Nanobody mutations against a YtkA-like domain

A loop phenylalanine offers an aromatic foothold on the YtkA-like domain-containing protein from Bacillales, in a site that also includes a serine-rich strand.

Target sequence: MLTLQLLQGQQNKQLFHFWGGTPEKTEQLFTKQVKVIGTSKGNGKTVTAFESSISVPNEEIVKPPHHYAESVGYLILPSKGIWKLDVYIEDKLFGSIIVDVQEK

Starting nanobody: QVQLVESGGGLVQAGGSLRLSCAASESNSNIVERGWFRQAPGPEREFVATINVSSGRTYYRNSVKGRFTISRDNAKNTVYLQMNNMKPEDTAVYYCAALVEDGKLGYNRKWYWGQGTQVTVSS

Computed backbone of the complex, before any changes:
């Protein structure tokens, strides 16, 4: 699950967590690249909103019952409104979320 | 761009030990994590061990815990992988890796790789 407060045009450092189903499958995500493609519901505009690598979680995030992989970076959307964010790992669609980008 | 140079690979008998080194040539890059990955014949590189640059916290693939140790020498911008009690299944090309954060404009973290060093464990 991803909880965001997004402001138009602002560089907001965001953290994505990925779970591969088992610790071993989660570790297979390390080093892979994440690309998030945003599509504006208002006008259909698409942008690359986020691009970063997956790595071992920073901090003591490895508390039972979870073993997450982490991708950290800036998520940037250029205009306010509703955006669909399609999350790709190595060009394969991993999932999608809907976000509401606020005016600065 | 950061450049990584591995050394220390070679042939070792099962039960033996080997130490890999990886020097980074651009110490001013914002490297946030260093690590070792390996690739045997087959699909993609697999995780072996990483060390967080700022905290020194380490993380190991379960199958190497207790046998392998990642360490660093910040003055030399070098990380090491001490591999003890080696097994034939440890045979692979070992790649040094660095996770670099550019810290600017929408661009974030990216793994950079060395050229690899062959490690062969004979039974």
């Amino acid at each position: 699950m991803l909880t965001l407060q997004l402001l138009q045009g602002q560089q907001n450092k965001q953290l994505f967590h990925f779970w591969g189903g088992t610790p071993e499958k989660t570790e297979q995500l390390f080093t892979k690249q994440v690309k998030v493609i945003g599509t504006s519901k208002g006008n259909g505009k698409t942008v690359t909103a986020f691009e970063s690598s997956i790595s071992v979680p920073n901090e003591e995030i490895v508390k039972p019952p979870h073993h997450y992989a982490e991708s950290v970076g800036y998520l940037i959307l250029p205009s306010k409104g509703i955006w669909k964010l399609d999350v790709y790992i190595e060009d394969k669609l991993f999932g999608s979320i809907i976000v509401d980008v606020q005016e600065k | 761009q950061v450049q990584l140079v591995e050394s220390g690979g070679g042939l070792v008998q099962a039960g033996g030990s080997l130490r890999l080194s990886c020097a980074a040539s651009e110490s001013n890059s914002n490297i946030v994590e260093r690590g070792w990955f390996r690739q045997a014949p087959g699909p993609e590189r697999e995780f072996v061990a990483t060390i967080n640059v700022s905290s020194g916290r380490t993380y190991y693939r379960n199958s190497v815990k207790g046998r392998f140790t990642i360490s660093r020498d910040n003055a030399k911008n070098t990380v090491y992988l001490q591999m003890n009690n080696m097994k034939p299944e440890d045979t692979a090309v070992y790649y040094c890796a660095a996770l670099v954060e550019d810290g600017k404009l929408g661009y974030n973290r990216k793994w950079y790789w060395g050229q690899g060093t062959q490690v062969t464990v004979s039974s």

Every structure and effect on binding described here is predicted by computation, not measured. Residues are numbered sequentially along each chain, without an antibody scheme. Each round mutates the baseline, meaning the best binder so far, and mutations carry forward only when a new baseline is named.

Round 1. Q: Binder L99 grazes target S53 and S55, and binder K110 grazes target Q33 and S53. What do L99I and K110E do?
A: Predicted binding is weaker. I99 rests against target S55, while E110 only skims target S53. These contacts do not explain the loss.

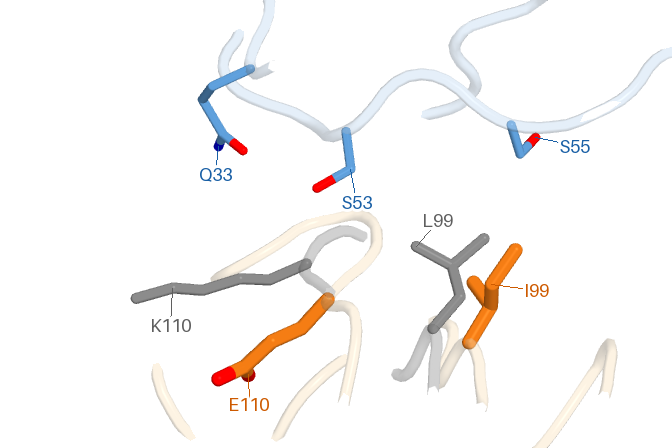
L99I and K110E near target Q33, S53 and S55, with old side chains gray, new ones orange and target residues blue. The close-ups each come from a single predicted structure, whose polar contacts are dashed; a bond that most other predictions lack is treated as absent in the text.

Round 2. Q: In the binder's CDR3 loop, Y107 brushes target E51. How does Y107K fare?
A: The calculation disfavors it. The lysine lies against target Y74, so a new contact need not be an improvement. The cause of the loss is unclear.

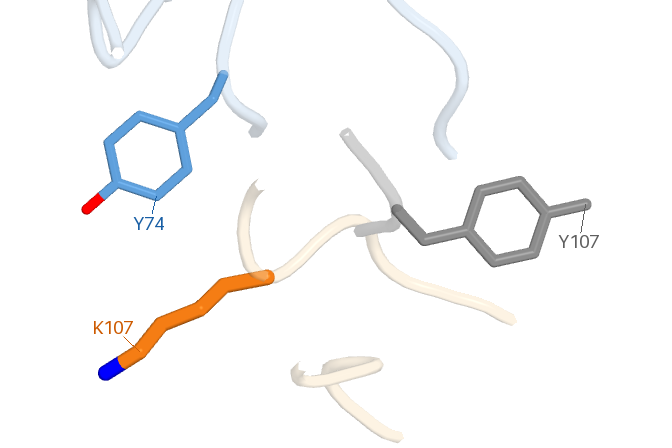
Y107K beside target Y74, with the old binder laid onto the new pose.

Round 3. Q: Binder Y59 contacts target F30 and V56. Binder R109 hydrogen-bonds through its backbone to target S52 and S53, touches V72 and sits near the similarly charged K13. Binder K110 grazes target Q33 and S53. What follows from Y59R, R109G and K110R?
A: The predicted effect is negative. R59 loses target F30, G109 keeps the backbone bonds but loses target V72, and R110 skims target S53. No single mutation can be blamed.

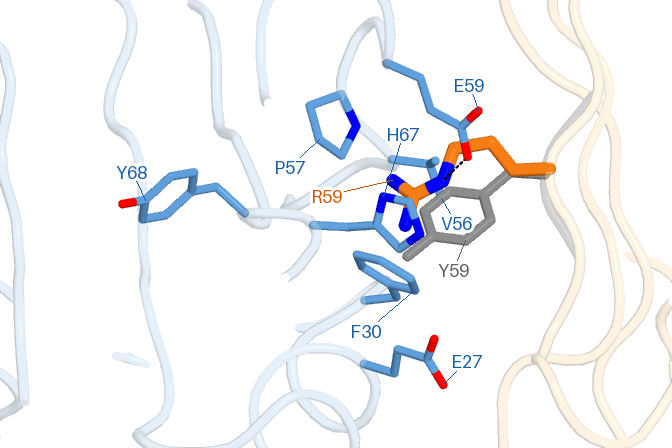
Y59R near target E27, F30, V56 and E59.

Round 4. Q: CDR3 residue L99 makes only glancing contact with target S53 and S55. What does L99S change?
A: It is predicted to be harmless. Serine makes no lasting contact, while binder E33 gains a hydrogen bond to target S55. The leucine appears dispensable.

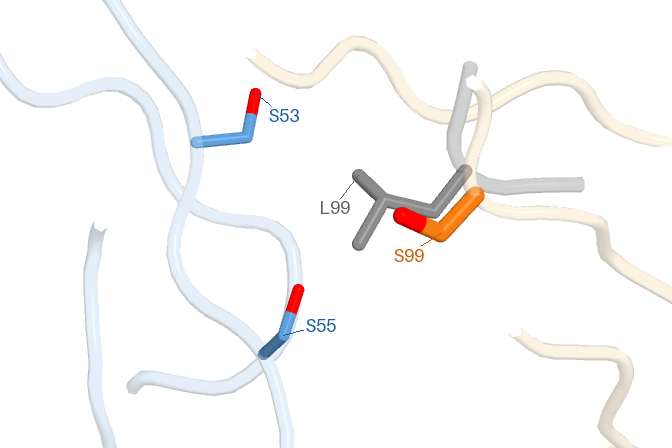
L99S beside target S53 and S55.

Round 5. Q: In CDR3, G103 has no stable contact, while W111 lies against target T31 and S55 and hydrogen-bonds to the I54 backbone. How do G103S and W111L fare?
A: The predicted loss is large, and the binder can no longer be placed reliably. Removing tryptophan's broad ring and hydrogen-bond donor is a plausible cause, though G103S may contribute.

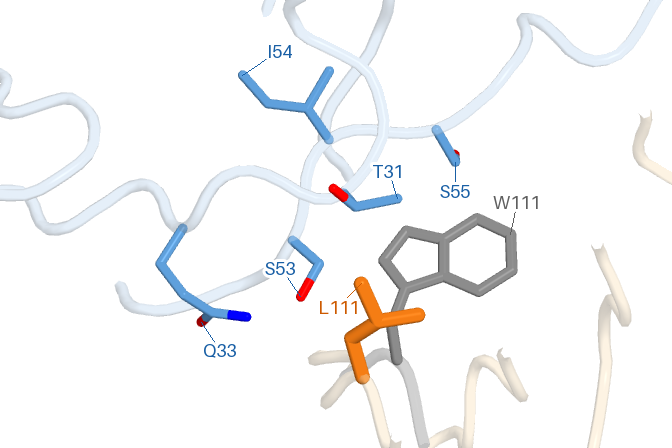
W111L near target T31, I54 and S55.

Round 6. Q: CDR2 residue T50 leans on target V56. What comes of T50S?
A: Predicted binding is about the same. Lacking threonine's methyl group, serine only brushes target V56. The salt bridge from binder E101 to target K13 also goes, apparently at little cost.

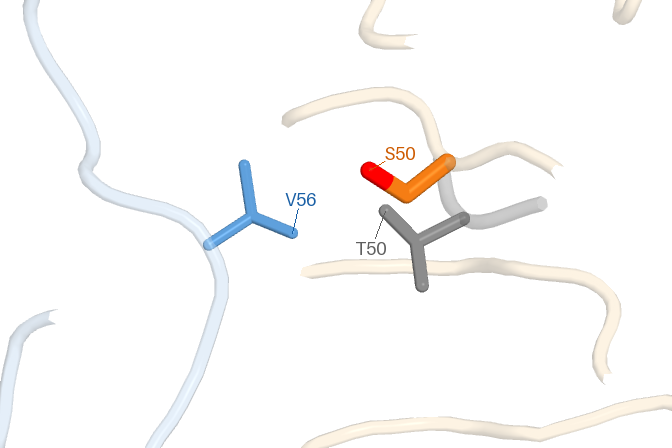
T50S beside target V56.

Round 7. Q: Binder E33 in CDR1 skims target V56, and N52 in CDR2 skims target N58. What do E33Q and N52F do?
A: They bring a predicted gain and form the new baseline. Binder Q33 hydrogen-bonds to the target V56 backbone, and F52 covers target V56 and N58. An amide can donate a hydrogen bond where glutamate cannot, and a ring adds packing surface, so either or both may help.

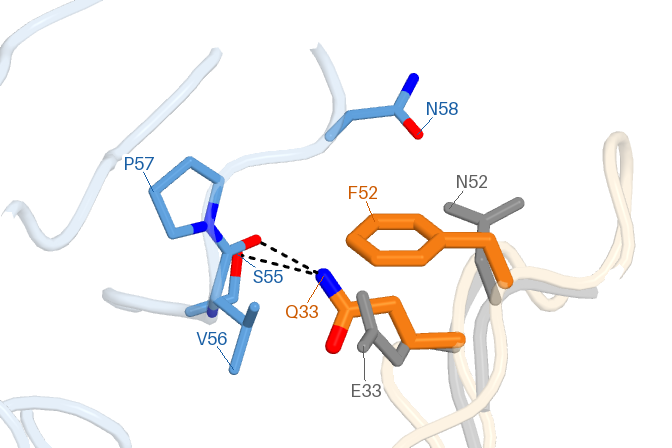
N52F and E33Q near target S55, V56, P57 and N58.

Round 8. Q: In this baseline, binder Y107 has no persistent target contact. What is the effect of Y107A?
A: The predicted effect is neutral. Alanine just reaches target Y74, suggesting that the binder's ring contributes little in this pose.

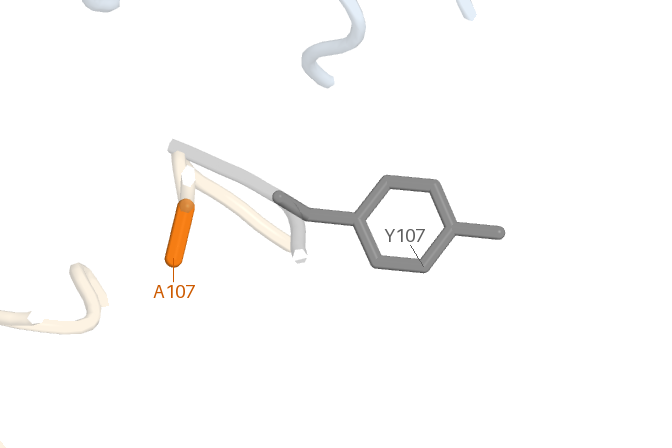
Y107A, with the old binder laid onto the new pose and no target residue close enough to draw.

Round 9. Q: Binder Y59 touches target V56. Binder W111 rests on target T31 and S55 and bonds to the F30 and I54 backbones. How do Y59V and W111V fare?
A: Together they are predicted to be harmless. V59 keeps target V56, while V111 retains only target T31. New contacts from binder T50 to target V56 and binder R57 to the target P57 backbone may compensate.

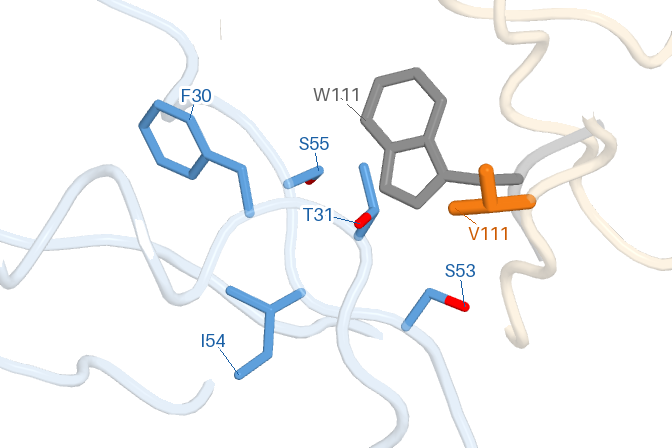
W111V near target F30, T31, I54 and S55.

Round 10. Q: CDR3 residue E101 forms a salt bridge with target K13. What does E101D do?
A: Predicted binding hardly changes. The shorter aspartate loses the bridge, while binder Y59 gains contacts with target F30 and H67. The bridge seems either minor or replaceable.

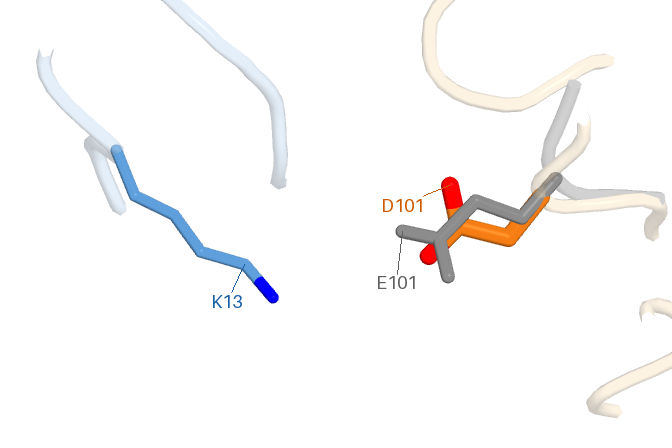
E101D and target K13.

Round 11. Q: Binder T50 grazes target V56, and binder R109 bonds to target S52 and S53, touching V72 and lying near K13. What follows from T50V and R109K?
A: The calculation has no clear preference. V50 fits against target V56, and K109 preserves the bonds and packing without sitting close to target K13. The bonds probably survive because they use the binder's backbone.

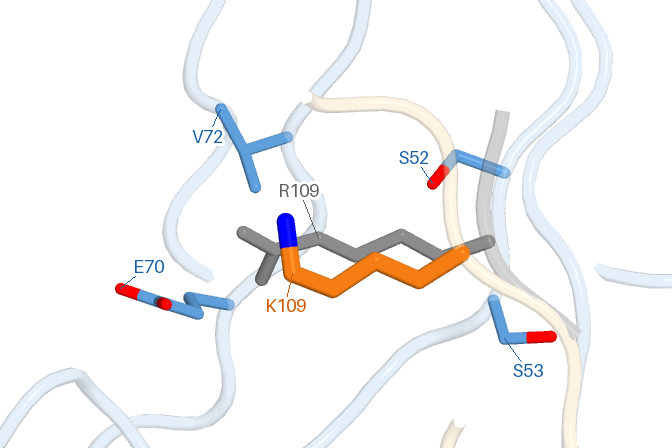
R109K near target S52, S53, E70 and V72.

Round 12. Q: Binder T50 grazes target V56, and binder G106 has no stable partner. Binder N108 bonds to the target E51 and Y74 backbones and touches S52 and G73. How do T50V, G106E and N108Y fare?
A: There is no predicted gain or loss. V50 meets target V56, and E106 brushes target E51. Y108 bonds to target K13 and the E51 backbone and spreads over V72, G73 and Y74, perhaps only offsetting the lost bond to Y74.

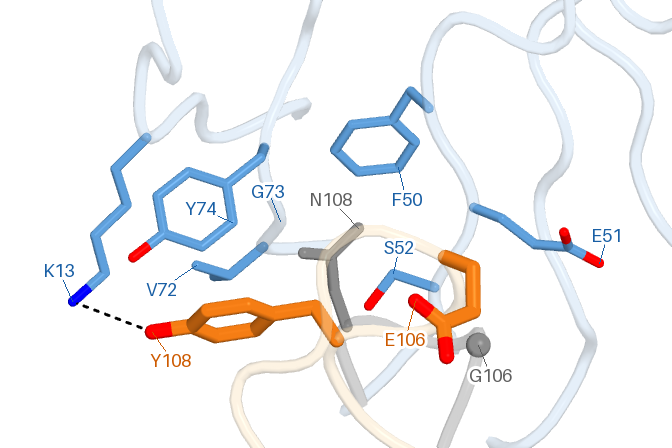
N108Y and G106E near target K13, E51, V72, G73 and Y74.

Round 13. Q: Binder S54 and G106 make no lasting contacts, while binder R109 bonds to target S52 and S53, touches V72 and lies near K13. What do S54D, G106L and R109E do?
A: The combination is predicted to be neutral. D54 and L106 find no partner. E109 keeps the backbone bonds and removes the like-charge pairing, but loses target V72. Opposing effects could be cancelling.

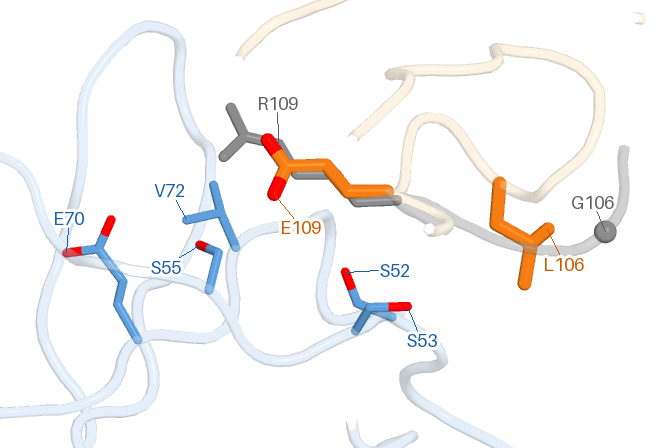
R109E and G106L near target S52, S53 and V72.

Round 14. Q: Binder K110 skims target S53, and binder W111 engages target F30, T31, I54 and S55. What comes of K110L and W111N?
A: Predicted binding is much weaker. L110 brushes target Q33 and S53, and N111 keeps only target T31. Valine keeps that same contact without a loss in round 9, so asparagine's polarity may be the problem, although the accompanying mutations differ.

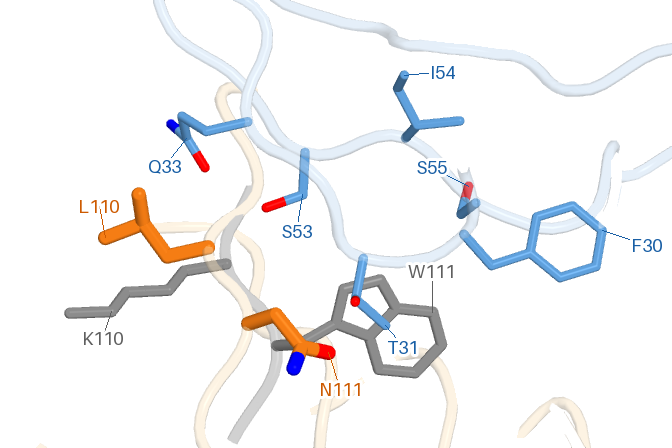
W111N and K110L near target T31, Q33, S53, I54 and S55.

Round 15. Q: Binder Q33 bonds to the target V56 backbone, and binder W111 spans target F30, T31, I54 and S55. How do Q33V and W111Q fare?
A: They are strongly disfavored by the calculation, and no reliable pose emerges. Valine cannot make glutamine's side-chain hydrogen bond, and position 111 again turns polar. Either change could be responsible.

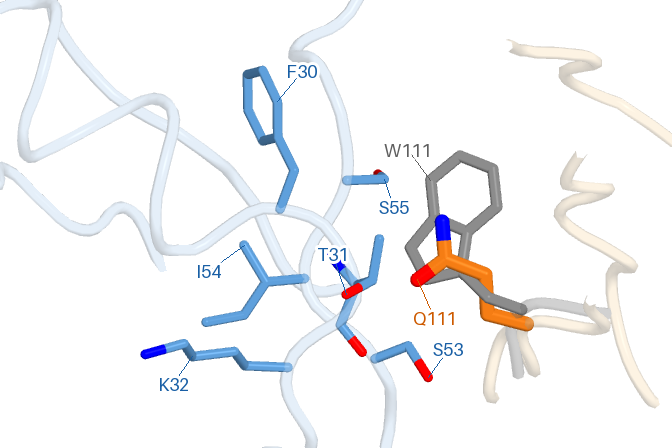
W111Q near target F30, T31, I54 and S55.

Round 16. Q: Binder S55 has no stable contact, Y59 touches target V56, and K110 grazes target S53. What do S55N, Y59V and K110L do?
A: The predicted effect is positive, and all three enter the new baseline. N55 brushes target N58, V59 stays on target V56, and L110 skims target Q33 and S53. Binder T50 also settles against V56. A snugger fit there may help, but these small shifts single out no mutation.

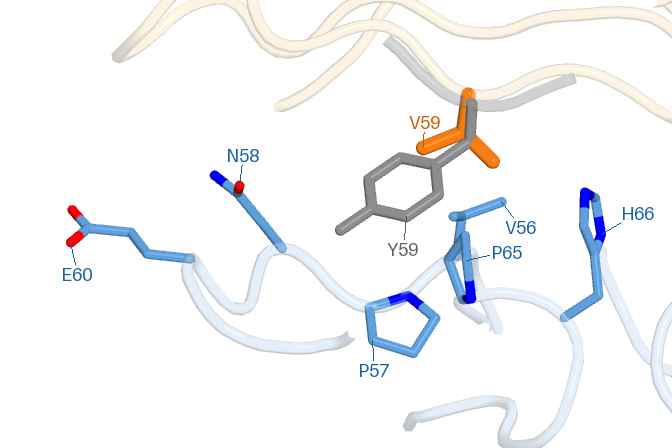
Y59V near target V56, P57 and N58.

Round 17. Q: Binder R109 still bonds to target S52 and S53, touches V72 and sits near K13. What does R109E do alone?
A: It is predicted to be helpful and sets a new baseline. Glutamate keeps the backbone bonds and gives up target V72. An acid probably suits the neighborhood of target K13 better than arginine does. The neutral result in round 13 suggests that the benefit depends on the surrounding mutations.

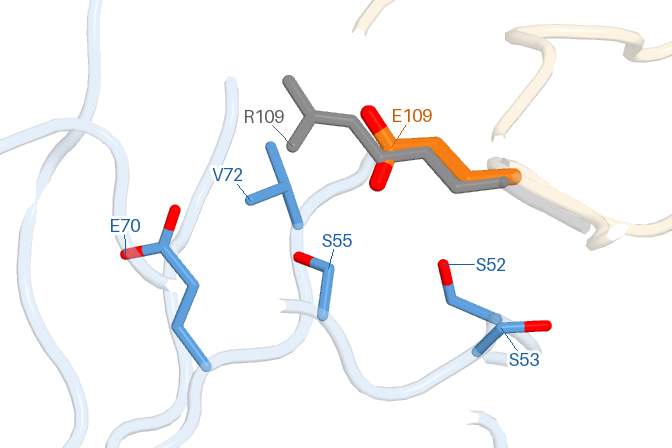
R109E near target S52, S53, E70 and V72.

Round 18. Q: Binder V59 touches target V56, Y107 rests on target E51 and S52, and E109 bonds to target S52 and S53. What follows from V59Y, Y107I and E109R?
A: The result is a predicted loss. Y59 adds a hydrogen bond to target E27, I107 loses target S52, and R109 regains target V72 while returning positive charge near K13. Renewed repulsion would fit round 17, though it is not isolated here.

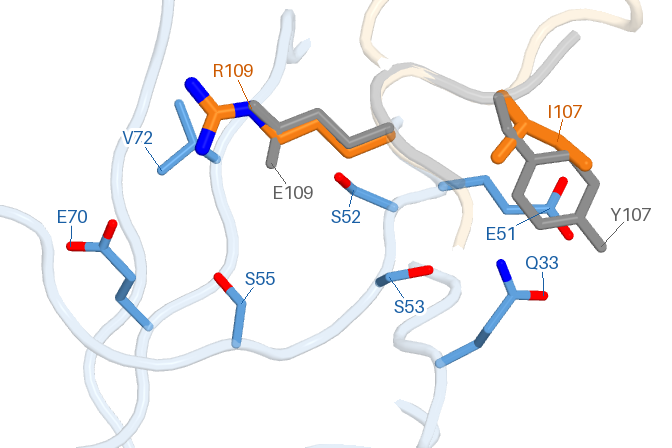
E109R and Y107I near target E51, S52, S53 and V72.

The best design comes from round 17 and carries E33Q, N52F, S55N, Y59V, R109E and K110L. Its predicted binding is much stronger than that of the start, and its interface is modelled with confidence.

Final nanobody: QVQLVESGGGLVQAGGSLRLSCAASESNSNIVQRGWFRQAPGPEREFVATIFVSNGRTVYRNSVKGRFTISRDNAKNTVYLQMNNMKPEDTAVYYCAALVEDGKLGYNELWYWGQGTQVTVSS

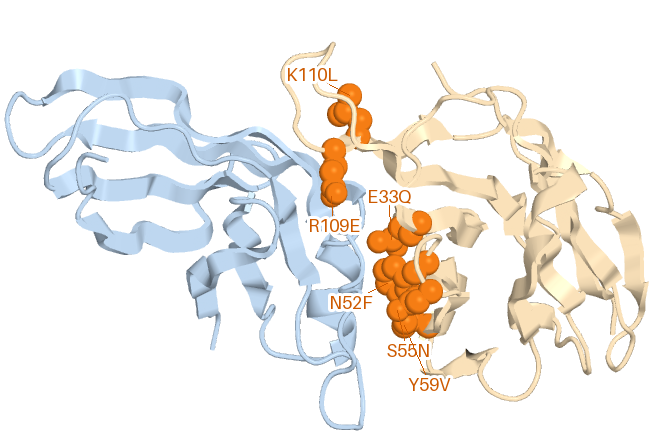
The final complex, with the target pale blue, the binder pale orange and side chains that differ from the start as orange spheres.

The predictions favor a binder that surrounds target V56, with a hydrogen-bond donor at binder position 33, an aromatic ring at 52 and compact side chains at 50 and 59. Binder framework aromatics F37, F47 and W113 cover the target F30 and T31 patch, while binder E44 and R61 pair with target K32 and E27, respectively. These framework positions are untested by mutation.

Along the target strand from E51 to S55, the favored design uses backbone bonds from binder positions 108 and 109, glutamate at 109, and tryptophan at 111, where valine is tolerated alongside Y59V. The predictions argue against lysine at 107 and against restoring arginine at 109. Above all, they caution against leucine, asparagine or glutamine at 111, each of which appears in a double mutation with a large predicted loss.